The target is an ankyrin repeat domain-containing protein from Acinetobacter, possibly a single domain of it, and the binder is a nanobody.

Target sequence: MKLLNLNMGIITSDSIKNPLFTAIYRGNLDIVKILIKHGVNYRVAYTGDYAENLDAEAFALERGEREIANYLHSLKKQDHLL

Starting nanobody: EVQLVESGGGTVQPGGSLRLSCEVSGTGFSIALMGWDRQAPGKQRELVATIMRSGGTKYADSVKGRFAISRDKDKNTVYLEMNNLKPEDTAVYYCDVHYRYRGSSDFHQSWGQGTQVTVSS

Structure prediction before any mutation:
């Protein structure tokens, strides 16, 4: 439901409160990896006016963060094998 | 199935130019992200250029100002204009596509067989 507004730090969506989405927004793969190591749920998804079922991988792709998107994709593939 | 056909590689002298093309074909999918990677012999694969669904672009520092990525949304074709080529640009260049099928939340990634770019005196 909430907007991701890059120019308006006052408006907060549920995705902005998620530290994984914040790390993706900043383009910081190292922080993404740290969060995953500490058990952050990378499958949480948000739906709002501009996105339906937006999870971390989808957000990374929208942000053009290819390294982060590839990393998150690989985690999903490992989960399916287990 | 999504299919990628890369073309436009070749051998040029330093300072030369090449235009790479990647045509993405298939039905029932939408493209989330397109880009170009490269890999030189004995080196790690390097992200070169990215074009987002919004039309925004990102470049590796080593190619910024010399390379330009663009997209023809009507044909699902991505281009890489490479100018002022240097010997360190010698690599196999891969088109990289992230996509998903209609009705699915799962993303897929595909890349082609690559096209050789050689820059030598």
């Amino acid at each position: 439901m909430k907007l991701l507004n890059l120019n308006m730090g006052i408006i907060t969506s549920d995705s902005i409160k998620n530290p994984l989405f914040t790390a993706i927004y900043r383009g910081n793969l190292d922080i993404v990896k740290i969060l995953i190591k500490h058990g952050v749920n990378y499958r949480v998804a948000y739906t709002g006016d501009y996105a339906e079922n937006l999870d971390a991988e989808a957000f990374a792709l929208e942000r053009g963060e290819r390294e982060i998107a590839n990393y998150l994709h690989s985690l999903k593939k490992q989960d399916h094998l287990l | 199935e999504v299919q990628l056909v890369e073309s436009g590689g070749g051998t040029v002298q330093p300072g030369g130019s090449l235009r790479l093309s990647c045509e993405v074909s298939g039905t029932g999918f939408s493209i989330a992200l397109m880009g170009w990677d490269r890999q030189a012999p004995g080196k790690q694969r390097e992200l070169v250029a990215t074009i987002m669904r919004s039309g925004g672009t990102k470049y590796a520092d080593s190619v910024k100002g010399r390379f330009a990525i663009s997209r023809d949304k009507d044909k699902n074709t991505v281009y890489l204009e490479m100018n002022n080529l240097k010997p360190e640009d010698t690599a196999v260049y891969y088109c990289d596509v992230h996509y998903r099928y209609r009705g699915s939340s799962d993303f897929h990634q595909s890349w082609g067989q690559g096209t050789q770019v050689t820059v030598s005196s």

The site is a largely helical, highly charged surface centred on the target's Leu61 to Arg66. Residues are numbered sequentially along each chain, not by an antibody scheme. All structures and outcomes here are computed, and no affinity has been measured. The starting nanobody is the initial baseline, and a variant becomes the baseline only by improving on it.

## Gly35→Tyr

The binder's Gly35, in CDR1, only grazes the target's Arg66. As a result of Gly35→Tyr, predicted affinity decreases. The tyrosine packs on Arg66, but the pose shifts. CDR3 gains hydrogen bonds, while the binder's Leu33, Trp36 and Ala49 lose contact with Arg66, suggesting too little room for the ring.

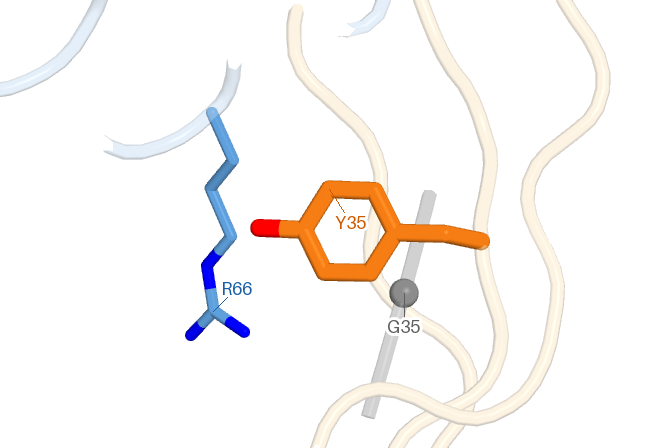
Gly35→Tyr beside Arg66, with the old residue gray, the new orange and the target blue. These views use one predicted model apiece and draw its polar contacts as dashes; the discussion ignores those that don't recur across predictions.

## Leu33→Asn

Leu33, also in CDR1, rests against the target's Leu61, Gly64 and Arg66. With Leu33→Asn, computed affinity falls far below the baseline. No reliable pose emerges, and a shorter, polar side chain probably cannot replace leucine's hydrophobic packing.

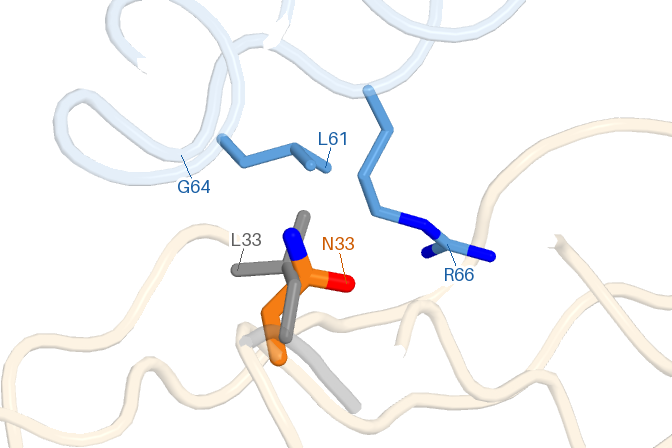
Leu33→Asn overlaid on the baseline pose, with the target's Leu61, Gly64 and Arg66.

## Met52→Glu

In CDR2, Met52 packs on the target's Arg63 and Gly64. Met52→Glu greatly loosens the predicted grip, leaving the binding mode uncertain. A carboxylate may be unwelcome so near the target's Glu62 and backbone carbonyls.

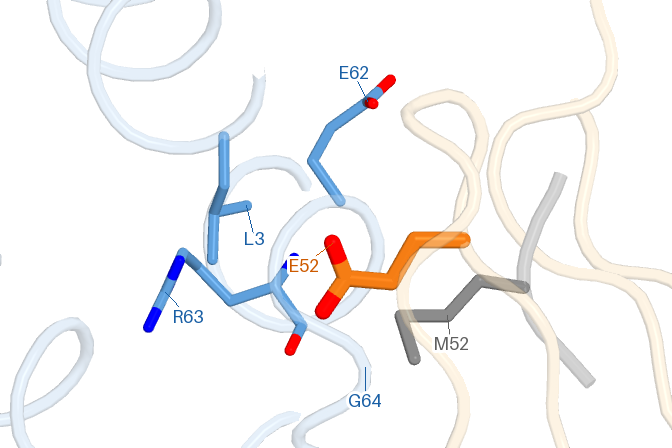
Met52→Glu with the target's Glu62, Arg63 and Gly64.

## Gly35→Gln

Gly35→Gln places a flexible side chain where glycine brushes the target's Arg66. The variant is predicted to underperform the baseline badly and has no dependable pose. Since tyrosine also does poorly, space here appears limited.

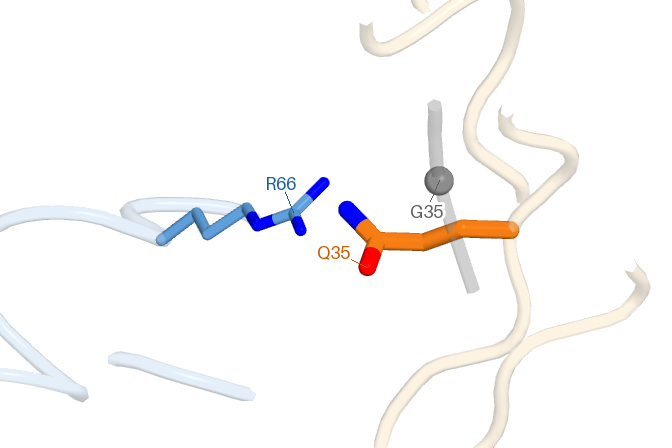
Gly35→Gln beside the target's Arg66.

## His108→Gln

His108, in CDR3, makes only glancing contact with the target's His73. Modelled in complex, the His108→Gln variant seems no different as a binder, so the baseline stands. Glutamine is just as marginal a contact, consistent with a peripheral position.

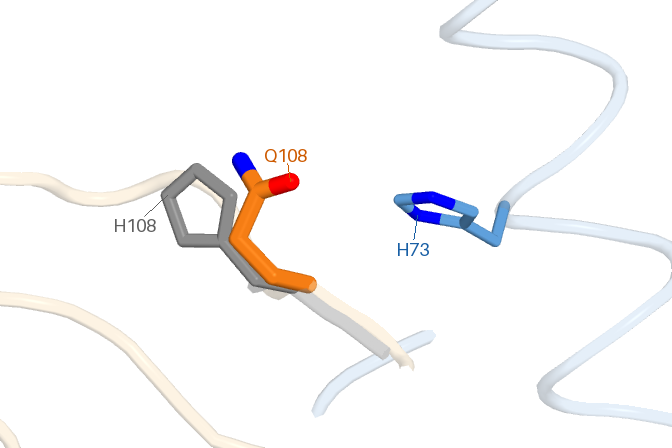
His108→Gln near the target's His73.

## Leu33→Tyr

Leu33→Tyr puts an aromatic ring where leucine meets the target's Leu61, Gly64 and Arg66. Predicted affinity drops sharply, and no convincing complex forms. With both a larger and a smaller residue faring poorly, the position seems to demand a close fit.

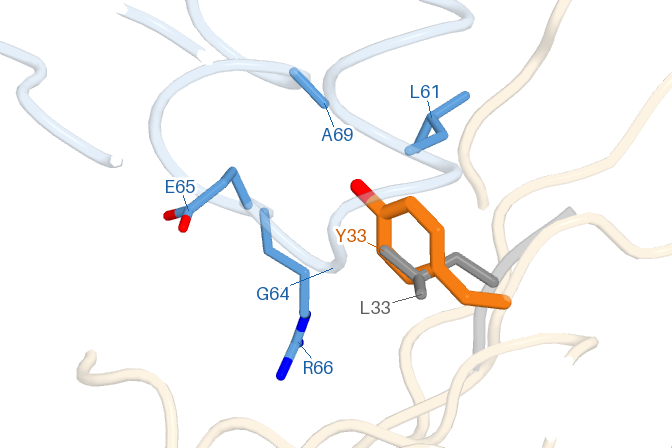
Leu33→Tyr overlaid on the baseline pose, with target residues including Leu61, Gly64 and Arg66.

## Lys58→Arg

Lys58, in CDR2, forms a salt bridge with the target's Glu65 and a hydrogen bond to the Arg63 backbone. Lys58→Arg roughly retains the computed affinity and is not adopted. Arginine preserves these interactions and packs on Gly64, a gain perhaps offset by bringing its charge close to Arg63.

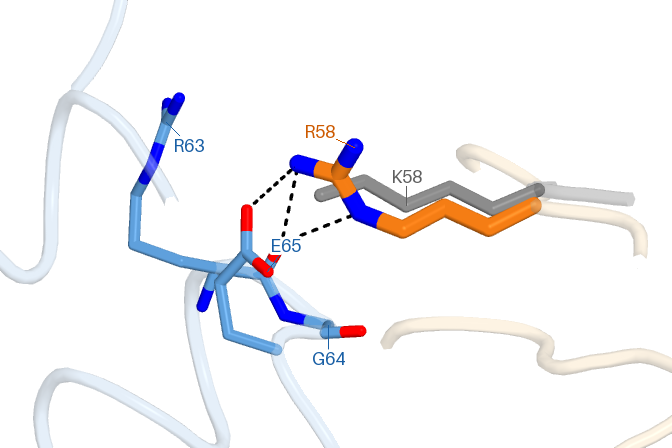
Lys58→Arg with the target's Arg63, Gly64 and Glu65.

## Leu33→Met + Met52→Tyr + His108→Tyr

These replacements alter Leu33 (on the target's Leu61, Gly64 and Arg66), Met52 (on Arg63 and Gly64) and His108 (skimming His73). The modelled grip is far looser, with no trustworthy pose. Reshaping two central contacts may disrupt packing, but this variant alone cannot apportion the loss.

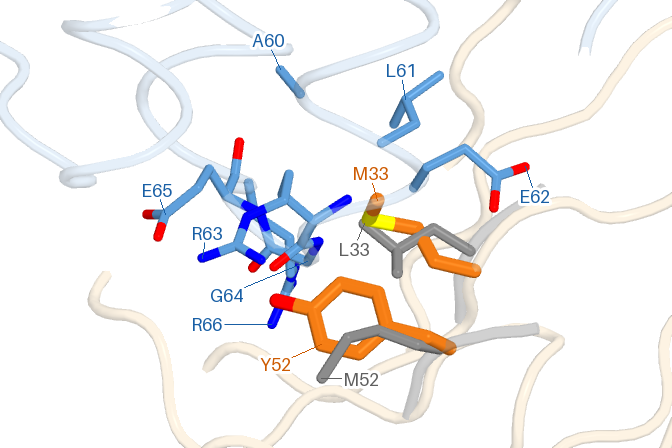
Leu33→Met + Met52→Tyr overlaid on the baseline pose, with target residues Ala60 to Arg66.

## Asp96→Asn

Asp96, in CDR3, forms a salt bridge with the target's Arg66. Asp96→Asn is predicted to outperform the baseline and is carried forward.

Asparagine hydrogen-bonds to Arg66, while the binder's Trp36, Ala49 and Thr50 lose their hydrogen bonds to it. His98 now packs on Arg66, Arg53 packs on the target's Glu62, and Arg100 bonds to the backbone of its Glu52. Because the framework's Asp37 already pairs with Arg66, a second buried acid may cost more in desolvation than it returns.

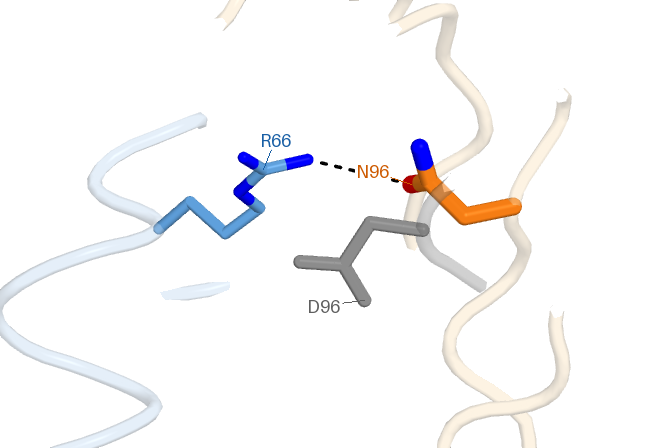
Asp96→Asn beside the target's Arg66.

## Met52→Gln

Met52 still lies against the target's Arg63 and Gly64. In the model, the Met52→Gln variant appears to be a stronger binder, and it becomes the baseline. Glutamine keeps that packing, extends it to Glu62 and hydrogen-bonds to the Arg63 backbone. Its neutral amide can donate a hydrogen bond, which may explain the contrast with the similarly shaped glutamate.

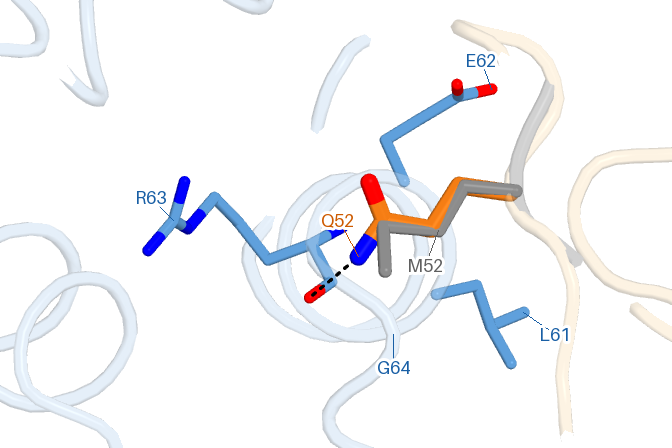
Met52→Gln with target residues Leu61 to Gly64.

## Leu33→Ile

Leu33→Ile substitutes an isomer for the leucine on the target's Leu61, Gly64 and Arg66. Predicted affinity decreases steeply, and the pose is unresolved. Hydrophobicity and volume are preserved, so branching nearer the backbone probably spoils the fit.

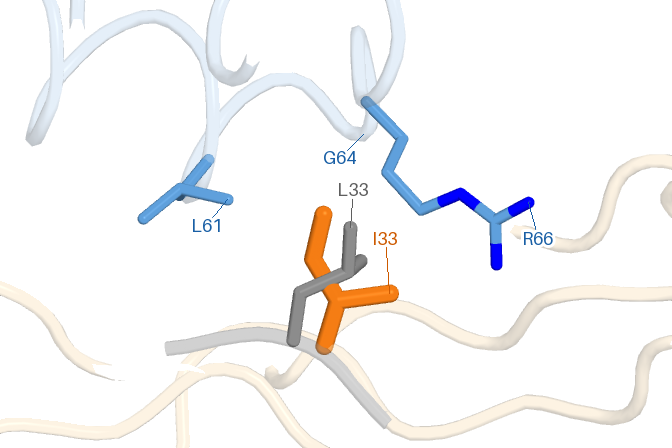
Leu33→Ile with the target's Leu61, Gly64 and Arg66.

## Lys58→Gln

In the current baseline, Lys58 packs on the target's Gly64 and pairs with Glu65. Lys58→Gln leaves computed affinity much diminished, without a credible pose. Given that arginine is tolerated, the lost positive charge is the likely cause.

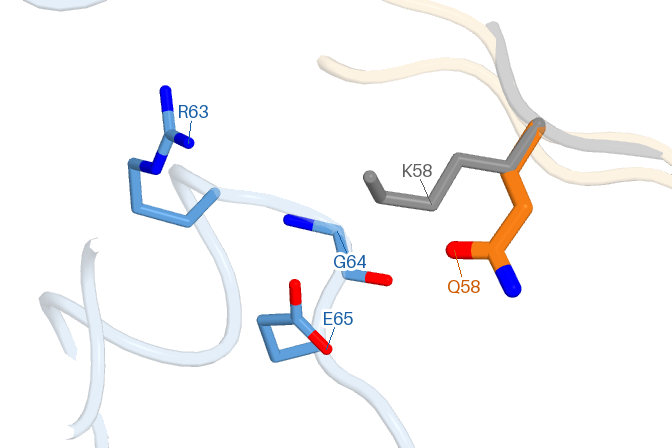
Lys58→Gln overlaid on the baseline pose, with the target's Arg63, Gly64 and Glu65.

## Leu33→Met

Leu33→Met, now made alone, puts an unbranched chain in place of the leucine touching the target's Leu61, Gly64 and Arg66. The predicted grip loosens markedly. Methionine still reaches Leu61 and Arg66 but misses Gly64. The binder's Gln52 also loses its hydrogen bond to Arg63, and Arg53 its packing on Glu62, suggesting that leucine's shape helps seat CDR2.

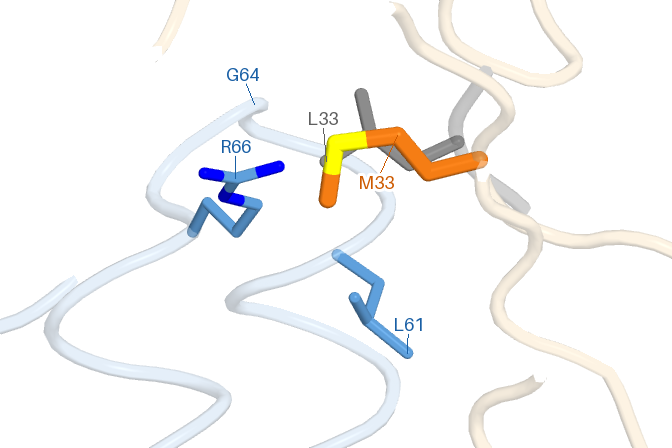
Leu33→Met with the target's Leu61, Gly64 and Arg66.

## His98→Phe

His98, in CDR3, lies on the target's Leu61 and Arg66. His98→Phe underperforms the baseline in prediction. Phenylalanine packs on the same residues, so the contacts do not explain the loss, although histidine's polarity may matter near the target's Asn70.

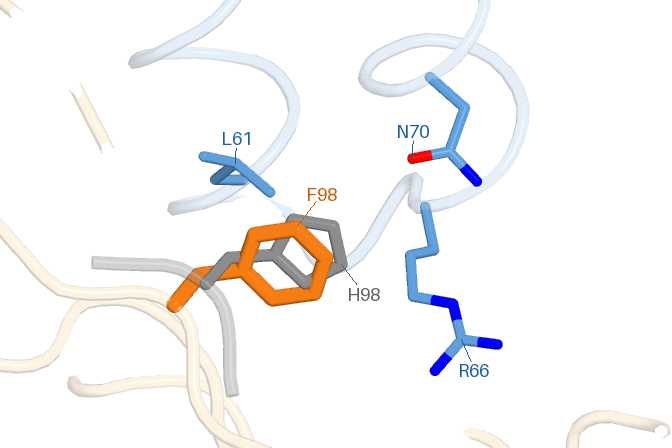
His98→Phe with the target's Leu61, Arg66 and Asn70.

## Arg100→Gly

Arg100, in CDR3, hydrogen-bonds to the backbone of the target's Glu52 and Asn53. The Arg100→Gly variant is modelled as a much weaker binder, with no settled pose. Removing the side chain probably frees CDR3 from this target loop, and glycine may add flexibility.

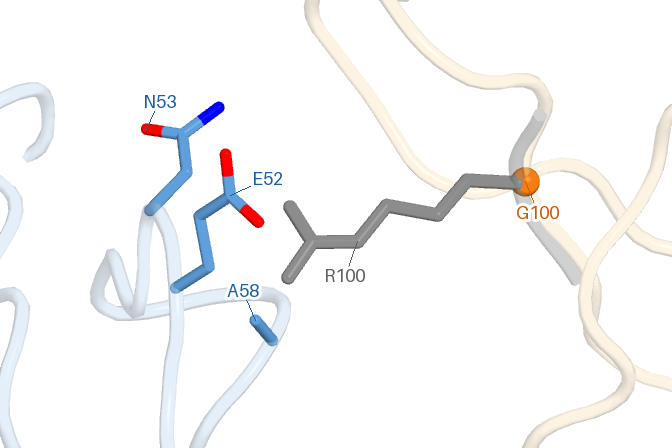
Arg100→Gly overlaid on the baseline pose, with the target's Glu52, Asn53 and Ala58.

## Arg53→Ser + Lys58→Leu + Arg100→Ile

The binder's Arg53 and Lys58 form salt bridges with the target's Glu62 and Glu65 respectively, while Arg100 holds the backbone of Glu52 and Asn53. Replacing all three lowers predicted affinity severely and yields no reliable complex. Lost charge complementarity is a plausible reason, though the individual effects cannot be separated.

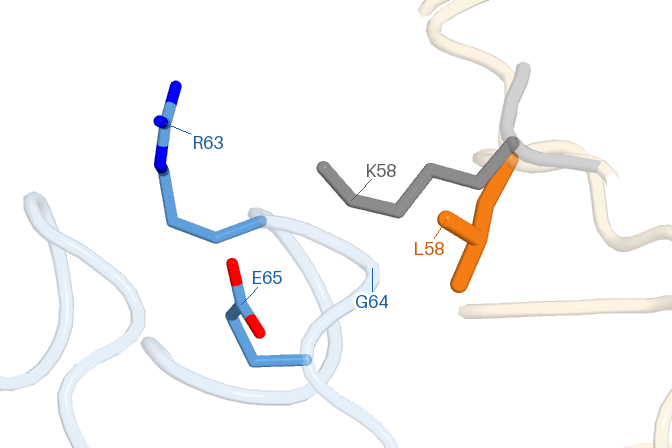
Lys58→Leu overlaid on the baseline pose, with the target's Arg63, Gly64 and Glu65.

## Ala32→Pro + Arg102→Lys + Ser104→Thr

Ala32, in CDR1, packs on the target's Leu61. In CDR3, Arg102 has no persistent contact and Ser104 grazes the target's Asn53. Together, the replacements improve computed affinity, and all are kept.

Pro32 packs on both Leu61 and Glu62, and the binder's His98 gains a hydrogen bond to the target's Asn70. Lys102 and Thr104 remain as detached as their predecessors. Proline might also stiffen CDR1, but no single replacement can be credited.

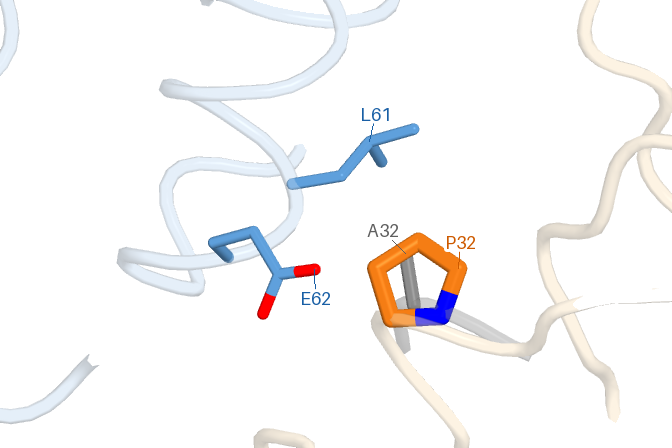
Ala32→Pro with the target's Leu61 and Glu62.

## What the predictions favor

The best design carries Ala32→Pro + Met52→Gln + Asp96→Asn + Arg102→Lys + Ser104→Thr. It is predicted to bind far better than the starting nanobody, with moderate confidence in the modelled interface.

Final nanobody: EVQLVESGGGTVQPGGSLRLSCEVSGTGFSIPLMGWDRQAPGKQRELVATIQRSGGTKYADSVKGRFAISRDKDKNTVYLEMNNLKPEDTAVYYCNVHYRYKGTSDFHQSWGQGTQVTVSS

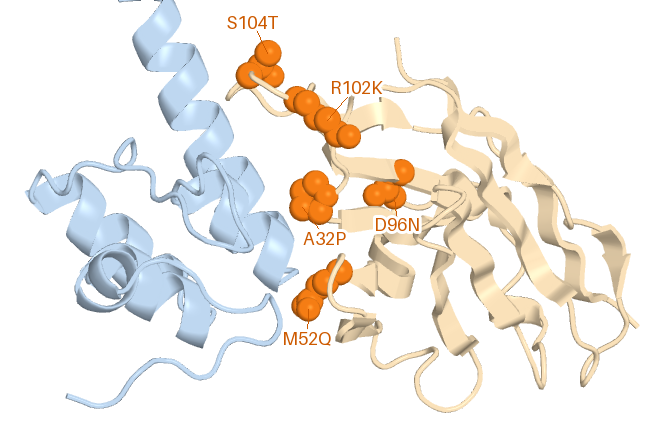
The final complex, with the target pale blue, the binder pale orange and the replaced side chains as orange spheres.

The predictions favor closely fitted packing around the target's Leu61, supplied by the binder's Pro32, Leu33, His98 and Phe107. Leu33 tolerates none of the replacements tried, and histidine is preferred to phenylalanine at 98. The target's Arg66 is met by the framework's Asp37 and Leu47, with a neutral amide favored over an acid at binder position 96. Position 52 likewise suits an amide, which can bond to the target's Arg63 backbone.

Around this core, the models favor long, basic side chains: lysine or arginine at 58 for the target's Glu65, and Arg100 for the backbone of its Glu52 and Asn53. Arg53 pairs with Glu62, although it is never replaced alone. The changes to avoid are bulk at 35, an acid at 52, reshaping Leu33, and removing the basic side chain at 58 or 100.